# Mutations in a minibinder against a C2 domain-containing protein

The target was a C2 domain-containing protein from Pentapetalae.

Target sequence: MKEGILEVLIVNAEDIRHTNLIGRPAYYVILQCGTKEYRTKISPGKHKKVLWNEKFKFDFPLSEWKNLTHIKFRIMDKEFFKNNGFVGETRIHLGGIIIEGTDKGFIVVRPAPYNVVLEDDTYKGQIKIGFKFIAKVSLLRPQVLISIYS

Starting binder sequence: GDEAREKLREILRAGASQARAIEEEDDPDTRRVQANNLMYELKERIARIARESPDPRLSRRIARLLMRFNNVEDDEEARLSVLAALAKIAERN

Predicted starting complex, target first:
């Protein structure tokens, strides 16, 4: 079966809204694509900014990627008492990445800022995210071949 | 009503700001993906305003905006040009 791997680099967020009147914000991001979900480590915020610099991989068959329309990023603050800690979210449509990455074998999207949407559907802040999509044409994963030779 | 029109202005203003930043991206693949994503995001949010608003004048305006997005071929430069034109419309409202 042909596989597709989406690498996601979450760099930082800037100009995000104030979440705490007292104490220090403790931000993390929940990444959701299809049935899979990941979380960044918790990182302290300072002056509406936060840094993560974390990579994640979503591995699905290419046939499934055709049905996945977007990846969602929810910015959370562990110390925010309202909205169950929800700060804002970003949705990124994957169609262009999947189509071009499949056609070319891979595509690299350099880290770039994306708008953050608040619960009231307004924009505040940006999250910097990079993508890489790799389309693999193999029924056997390289890990199986590597274990045979190692 | 007025809330829906103000929400539309905010979305277009933010979109125009991001479109200008995308034009400064040196990597063509990154610029193309960002432009496509911005277009899909704007279409979704603008369509939501039309669904939630009872104002037929606003709904017709949104329909015209969505038609302009749909008339742009899969051409990054044409999409960025449409986004820049939307910024001027947002400034007037």
């Amino acid at each position: 079966m042909k596989e597709g791997i989406l690498e996601v680099l979450i760099v930082n967020a800037e100009d995000i809204r104030h979440t705490n009147l007292i104490g220090r914000p403790a931000y993390y991001v929940i990444l959701q694509c299809g049935t899979k979900e990941y979380r960044t480590k918790i990182s302290p915020g300072k002056h509406k900014k936060v840094l993560w610099n974390e990579k994640f991989k979503f591995d699905f068959p290419l046939s499934e990627w055709k049905n996945l329309t977007h990846i969602k990023f929810r910015i959370m603050d562990k110390e925010f008492f309202k909205n169950n800690g929800f700060v804002g979210e970003t949705r990124i449509h994957l169609g262009g990445i999947i189509i071009e990455g499949t056609d070319k074998g891979f595509i690299v999207v350099r880290p770039a800022p994306y708008n953050v949407v608040l619960e009231d559907d307004t924009y505040k802040g940006q999250i910097k995210i990079g993508f890489k999509f790799i389309a693999k044409v193999s029924l056997l994963r390289p890990q199986v071949l590597i274990s045979i030779y190692s | 009503g007025d809330e829906a029109r103000e929400k539309l202005r905010e979305i277009l203003r933010a979109g125009a700001s991001q479109a200008r930043a995308i034009e400064e991206e040196d990597d063509p693949d990154t610029r193309r993906v960002q432009a496509n994503n911005l277009m899909y995001e704007l279409k979704e949010r603008i369509a939501r305003i039309a669904r939630e608003s009872p104002d037929p004048r606003l709904s017709r305006r949104i329909a015209r905006l969505l038609m302009r997005f749909n008339n742009v071929e899969d051409d990054e430069e044409a999409r960025l040009s449409v986004l820049a034109a939307l910024a001027k419309i947002a400034e007037r409202n």

All complexes were modeled, and the binding outcomes drawn from them are predictions, not measurements.

## Alanine 14 to isoleucine, valine 33 to leucine, arginine 45 to tyrosine

This triple mutant ranked lower than its parent, the starting design. In the parent, Ala14 in helix 1 lay against target Tyr123, and Val33 in helix 2 against target Ile97 and Val109. Binder Arg45 contacted target Val117 and Tyr123 and formed a salt bridge with Asp121. The mutant could not be placed reliably, so crowding and loss of charge remained only possible causes.

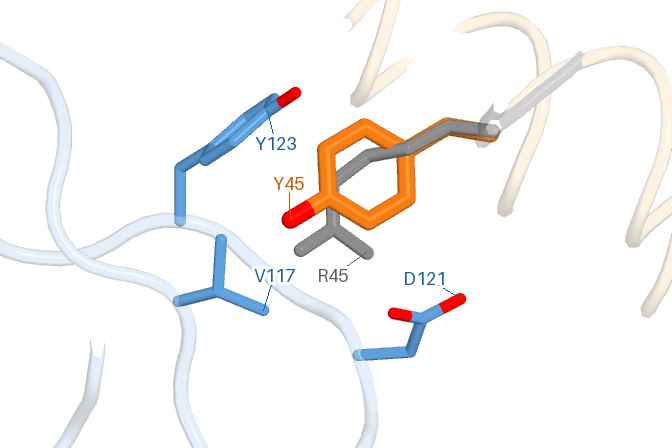
Arginine 45 to tyrosine, overlaid on the parent's pose near target Val117, Asp121 and Tyr123, with the old side chain gray, the new one orange and target residues blue. Each close-up shows one of several predicted models, with close polar atoms joined by dashes; only those that persist from model to model count as bonds in the text.

## Glutamate 44 to alanine

This mutation was predicted to be helpful, and the mutant became the parent. Binder Glu44, in helix 2, had formed a salt bridge with target Arg91, whereas alanine made no lasting contact. The contacts did not explain the gain, although exposed salt bridges often contribute little and alanine favors helices.

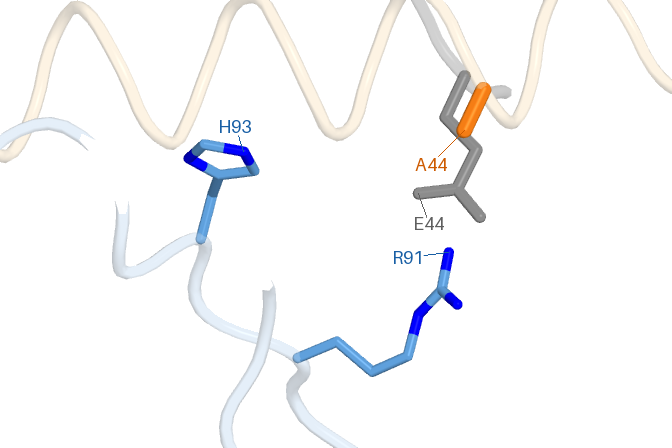
Glutamate 44 to alanine, with target Arg91 and His93.

## Isoleucine 11 to alanine, alanine 14 to glycine, valine 33 to histidine

By the model, this mutant was more likely to bind, and all three mutations were carried forward. Binder His33 kept valine's packing against target Ile97 and Val109 and added a hydrogen bond to Tyr114, as did binder Gln34. In helix 1, the smaller residues gave up most of their contact with target Tyr123, but the Gly14 backbone hydrogen-bonded to target Asn115. Binder Arg45 lost its packing on target Val117. A closer helix approach and better polar pairing may both have contributed.

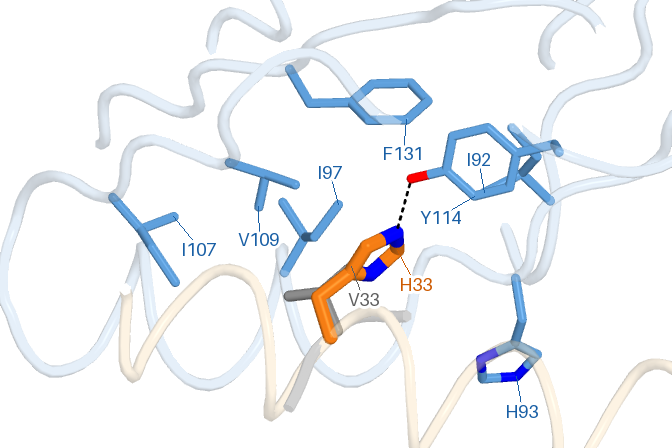
Valine 33 to histidine, among target residues including Ile97, Val109 and Tyr114.

## Lysine 7 to arginine

The ranking was essentially unchanged, and the parent was retained. Binder Lys7, in helix 1, had only grazed target Asp120, while arginine formed a salt bridge with Asp121. The added charge pair suited this acidic patch but brought no evident advantage.

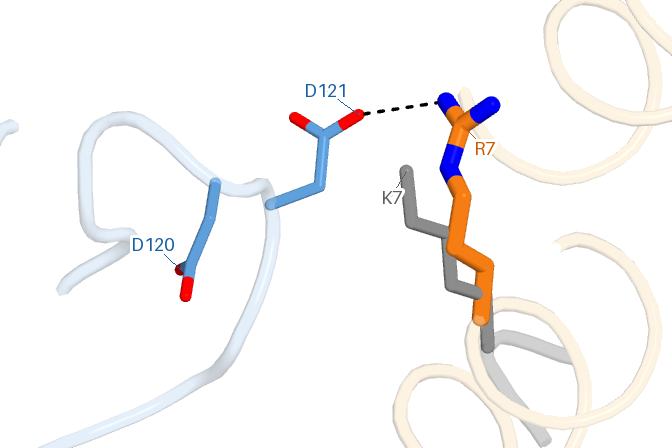
Lysine 7 to arginine, with target Asp120 and Asp121.

## Leucine 42 to alanine

The model predicted this mutation to be harmful, so it was dropped. Binder Leu42, in helix 2, had only slight contact with target Tyr123, and alanine had no persistent contact. So small a loss suggested that leucine might also support the binder's own helix packing.

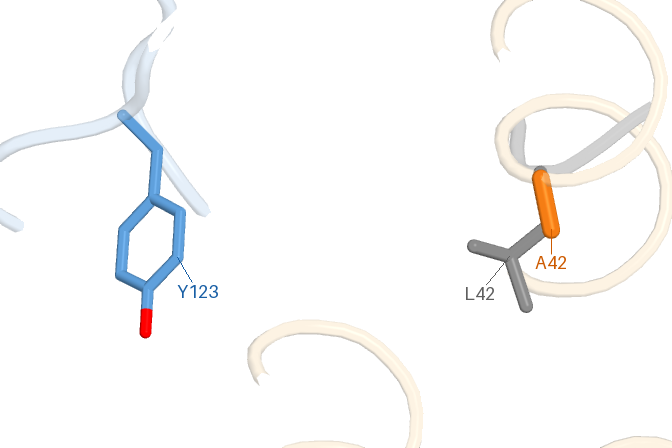
Leucine 42 to alanine, with target Tyr123.

## Glutamate 10 to serine, glutamate 41 to leucine, leucine 42 to valine

Together these ranked lower and were not kept. Binder Glu41 had packed against and hydrogen-bonded to target Tyr123. Leucine, unable to make that bond, lay against target Arg91 instead. Binder Val42 lost its slight contact with the tyrosine, while Ser10, like glutamate, brushed target Thr122 and Tyr123. Binder Gln18 exchanged a hydrogen bond to the target Pro113 backbone for one to Asn115. Weaker engagement of target Tyr123 was a plausible cause.

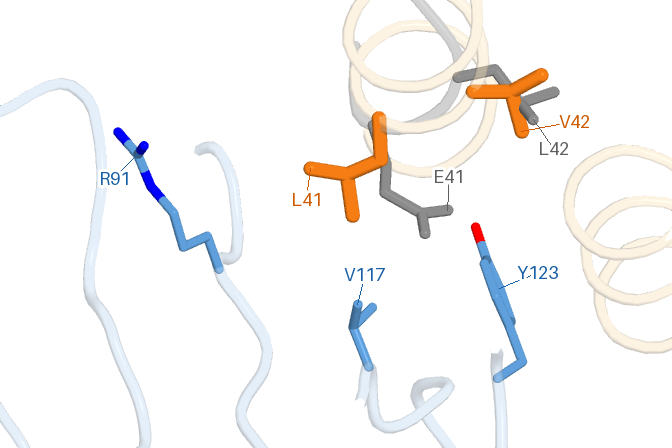
Glutamate 41 to leucine and leucine 42 to valine, with target Arg91, Val117 and Tyr123.

## Alanine 21 to asparagine, glutamine 34 to methionine, arginine 48 to lysine

This combination ranked higher and replaced the parent. Binder Asn21, in helix 1, reached target Pro113, which alanine had not. In helix 2, Met34 gave up glutamine's hydrogen bond to target Tyr114 but packed against both Ala112 and Tyr114, a surface suited to a flexible nonpolar side chain. Binder Lys48 preserved the salt bridge with target Asp121. Elsewhere, binder His33 gained packing on target Tyr114, and binder Glu10 engaged target Thr122 and the Tyr123 backbone. The broader packing may explain the gain, though no mutation was tested alone.

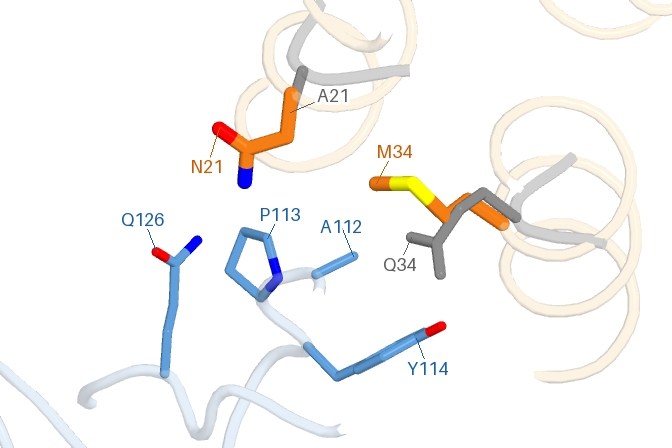
Glutamine 34 to methionine and alanine 21 to asparagine, near target Ala112, Pro113 and Tyr114.

## Asparagine 36 to glutamate

The substitution was predicted to be harmless but offered no gain, and the parent stood. Binder Asn36, in helix 2, had lightly touched target His93 and Gly96. The longer glutamate packed on the histidine and hydrogen-bonded to the glycine backbone, while binder Glu10 lost its packing on target Thr122, perhaps offsetting this.

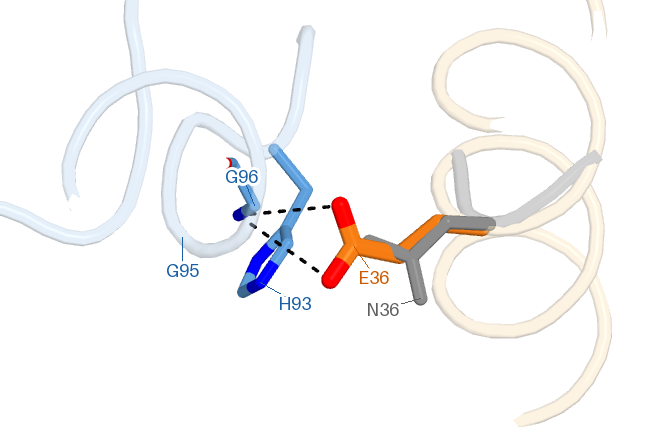
Asparagine 36 to glutamate, with target His93, Gly95 and Gly96.

## Glutamate 41 to aspartate, arginine 45 to methionine, asparagine 71 to arginine

This mutant ranked level with the parent and was not adopted. Binder Asp41 retained the hydrogen bond and packing with target Tyr123. Binder Met45 settled against target Val117 and Tyr123, which the parent's arginine only skimmed. Position 71, in helix 3, made no stable target contact with either residue. Binder Lys7 gained a hydrogen bond to the target Asp120 backbone, but binder Glu10 lost its bond to the Tyr123 backbone, so gains and losses may have balanced.

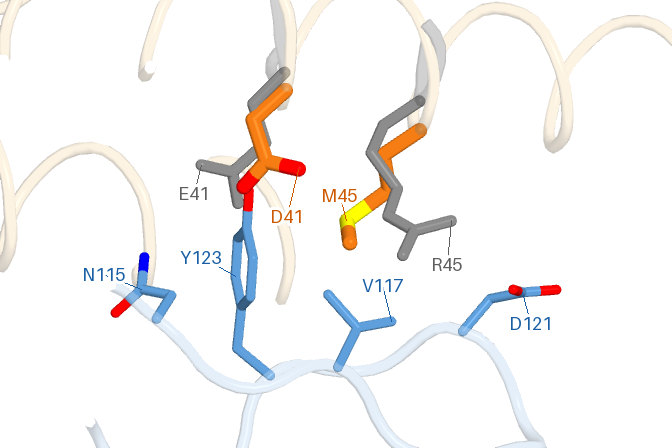
Arginine 45 to methionine and glutamate 41 to aspartate, near target Val117, Asp121 and Tyr123.

## Tyrosine 40 to histidine

By the model, binding was about as likely as before, and tyrosine was kept. Both rings at this helix 2 position packed against target His93, suggesting that a smaller aromatic residue sufficed. Binder Glu10 again lost its packing on target Thr122.

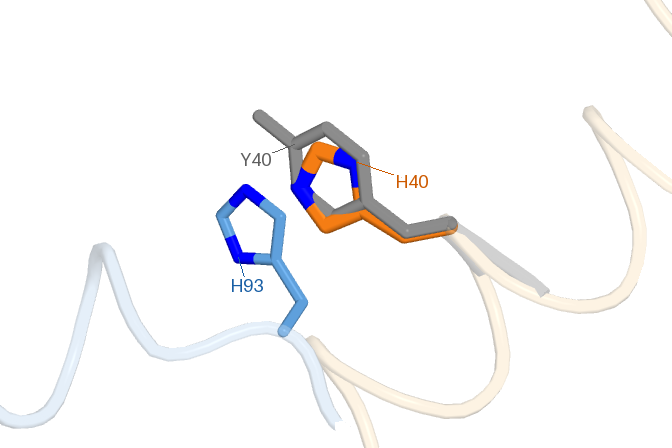
Tyrosine 40 to histidine, with target His93.

## Alanine 11 to valine, glutamine 18 to isoleucine, asparagine 37 to arginine

This mutant ranked far lower and was discarded. In the parent, Gln18 hydrogen-bonded to the target Pro113 backbone, and Asn37 packed on target Ile92 and bonded to the His93 backbone. The mutant adopted a different pose, with Arg37 against target Leu21, and Val11 and Ile18 just touching target Ile22. Added bulk and the loss of those backbone bonds may have disfavored the original site.

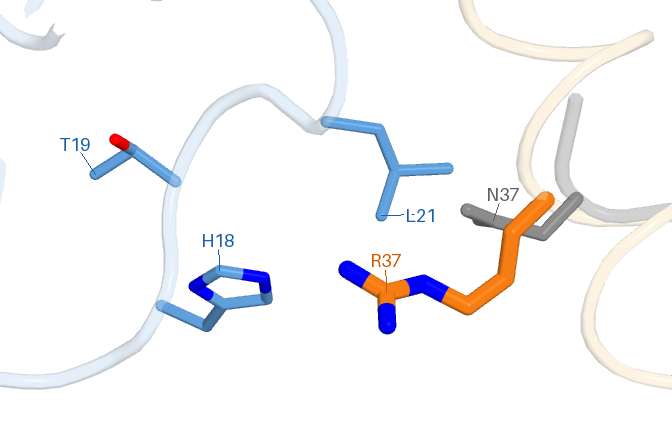
Asparagine 37 to arginine, with the parent overlaid on the new pose near target His18, Thr19 and Leu21.

## Histidine 33 to valine, asparagine 37 to alanine, tyrosine 40 to proline

These mutations were predicted to be very harmful, and none was retained. Binder Val33 still packed on target Ile97 and Val109 but lost Tyr114. Binder Ala37 contacted target Ile92 and Tyr114 without asparagine's bond to the His93 backbone. Binder Pro40 lost contact with target His93 and could also have distorted helix 2. New salt bridges from binder Glu25 and Asp26 to target Arg110 evidently did not compensate.

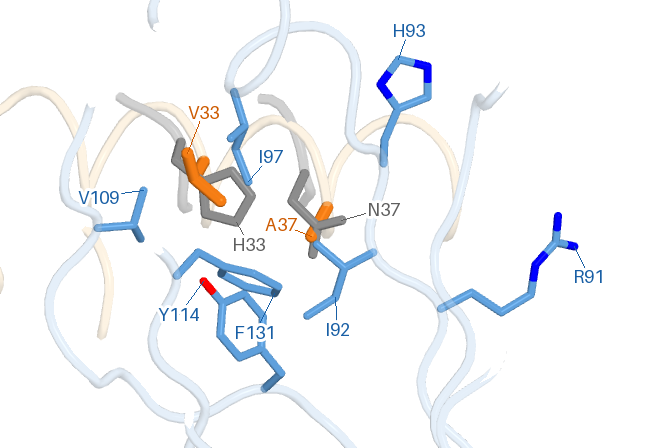
Histidine 33 to valine and asparagine 37 to alanine, near target Ile92, His93, Ile97, Val109 and Tyr114.

## Threonine 30 to isoleucine, methionine 34 to glutamine, tyrosine 40 to phenylalanine

The model rated this mutant much less likely to bind, leaving the parent in place. Binder Ile30, in helix 2, packed on target Val109 and Arg110 but lacked threonine's hydrogen bond to the Arg110 backbone. Nearby, binder Asp27 and Asp29 lost their packing on target Arg110 and Ile107, respectively. Binder Gln34 contacted target Tyr114 but not Ala112, while Phe40 still met target His93. Since glutamine had been tolerated in earlier parents and the ring contact survived, position 30 was the likeliest, though unproven, cause.

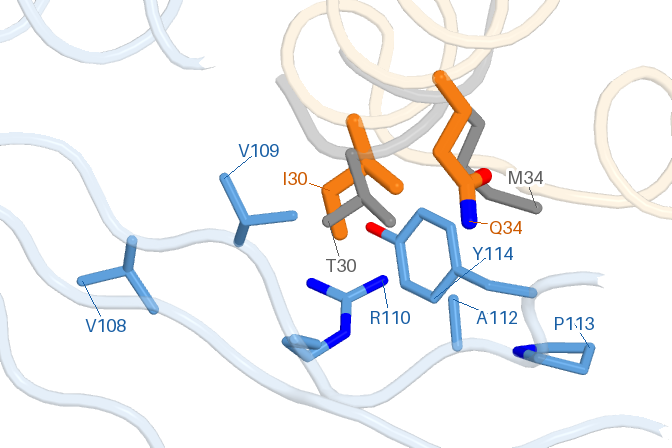
Threonine 30 to isoleucine and methionine 34 to glutamine, near target Val109, Arg110, Ala112 and Tyr114.

## Arginine 32 to glutamine, methionine 34 to glutamate, arginine 45 to tyrosine

This set ranked far below the parent and was dropped. No reliable pose emerged, so explanations were tentative. Binder Gln32 could not reproduce arginine's salt bridge with target Glu100, and Glu34 put a charge where methionine had covered target Ala112 and Tyr114. Binder Tyr45 had also appeared in the earlier mutant that lacked a reliable pose, but was never tested alone.

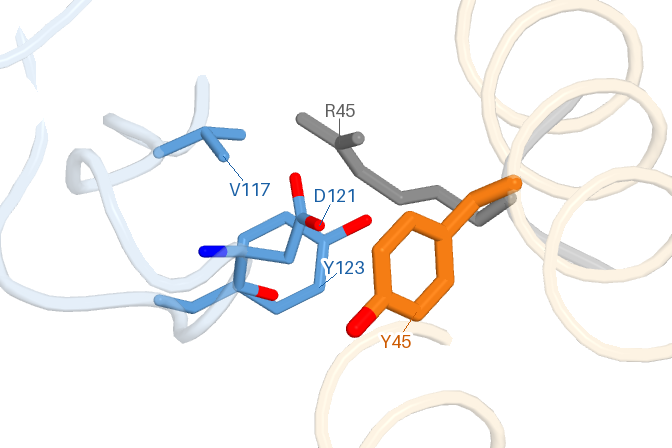
Arginine 45 to tyrosine, overlaid on the parent's pose near target Val117, Asp121 and Tyr123.

## Glutamine 18 to alanine, aspartate 29 to threonine, histidine 33 to asparagine

Jointly these were predicted to be neutral, and the parent was unchanged. Binder Ala18 lost the bond to the target Pro113 backbone. Binder Thr29 kept contact with target Ile107, shedding both a salt bridge with Lys104 and a likely repulsion from Glu100. Binder Asn33 preserved the packing on target Ile97 and Val109 and the hydrogen bond to Tyr114, suggesting that a compact polar residue could replace the ring. Binder Ser17 gained a bond to target Gln126.

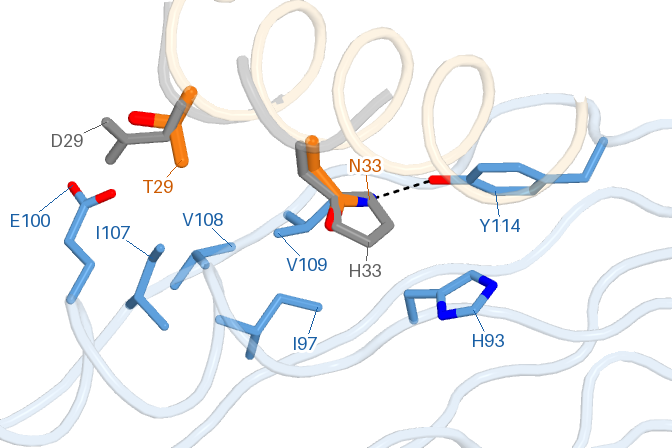
Histidine 33 to asparagine and aspartate 29 to threonine, near target Ile97, Glu100, Ile107, Val109 and Tyr114.

## Glutamate 10 to serine, glutamate 41 to aspartate, arginine 45 to methionine

This mutant ranked higher, and all three mutations were kept. Binder Ser10 maintained the packing on target Thr122 and the bond to the Tyr123 backbone, and Asp41 kept its hold on that tyrosine. Binder Met45 packed against target Asp121 and Tyr123. Binder Lys7 gained a salt bridge with target Asp121, and binder Ala11 packed on target Tyr123. The same mutations at 41 and 45 had been neutral alongside Glu10 and Arg71, so serine may have helped in this setting, perhaps by letting helix 1 fit more closely.

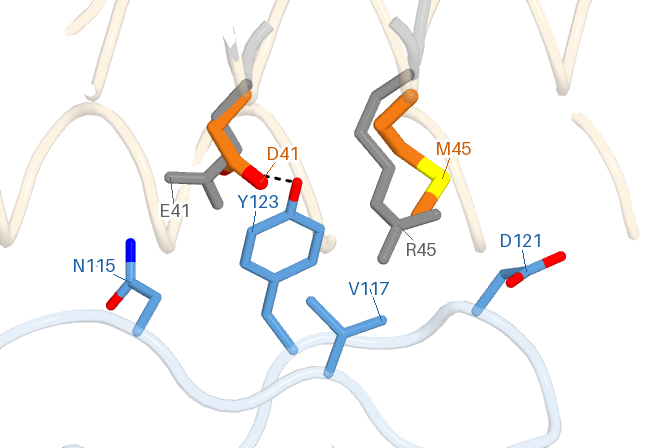
Arginine 45 to methionine and glutamate 41 to aspartate, with target Asn115, Val117, Asp121 and Tyr123.

## The final design

The last mutant was the best overall. It ranked far above the starting design, and its interface was predicted with confidence.

Final binder sequence: GDEAREKLRSALRGGASQARNIEEEDDPDTRRHMANNLMYDLKAMIAKIARESPDPRLSRRIARLLMRFNNVEDDEEARLSVLAALAKIAERN

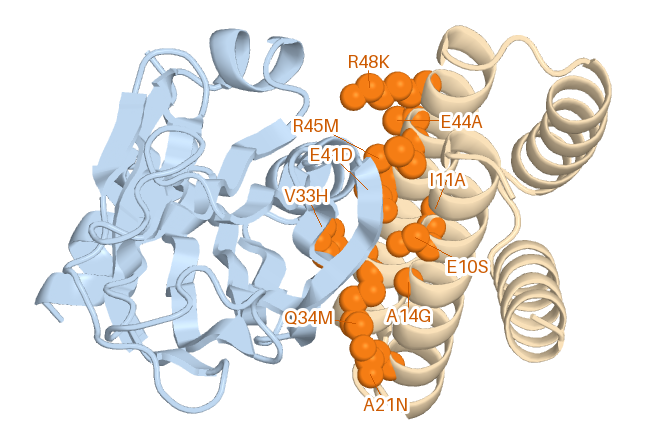
The final complex, with the target pale blue, the binder pale orange and side chains that differ from the start as orange spheres.

## What the predictions favored

Helices 1 and 2 carried the interface. In helix 2, the predictions favored Thr30 and Asn37 bonding to the target backbone, and a compact polar residue at 33 bonding to target Tyr114. They also favored methionine at 34 over target Ala112 and Tyr114, a ring at 40 against target His93, and alanine over glutamate at 44. Around target Tyr123, the preferred combination was small residues at binder positions 10, 11 and 14, a carboxylate at 41, leucine at 42 and methionine at 45. Binder Asn21 reached target Pro113, Arg32 paired with target Glu100, and Lys7 and Lys48 paired with target Asp121.

The predictions argued against shortening binder Leu42. Less certainly, because the mutations came in groups, they disfavored removing the hydrogen-bonding groups at 30, 37 or 41, and introducing glutamate at 34, proline at 40 or tyrosine at 45. An added salt bridge or hydrogen bond did not by itself ensure a higher ranking.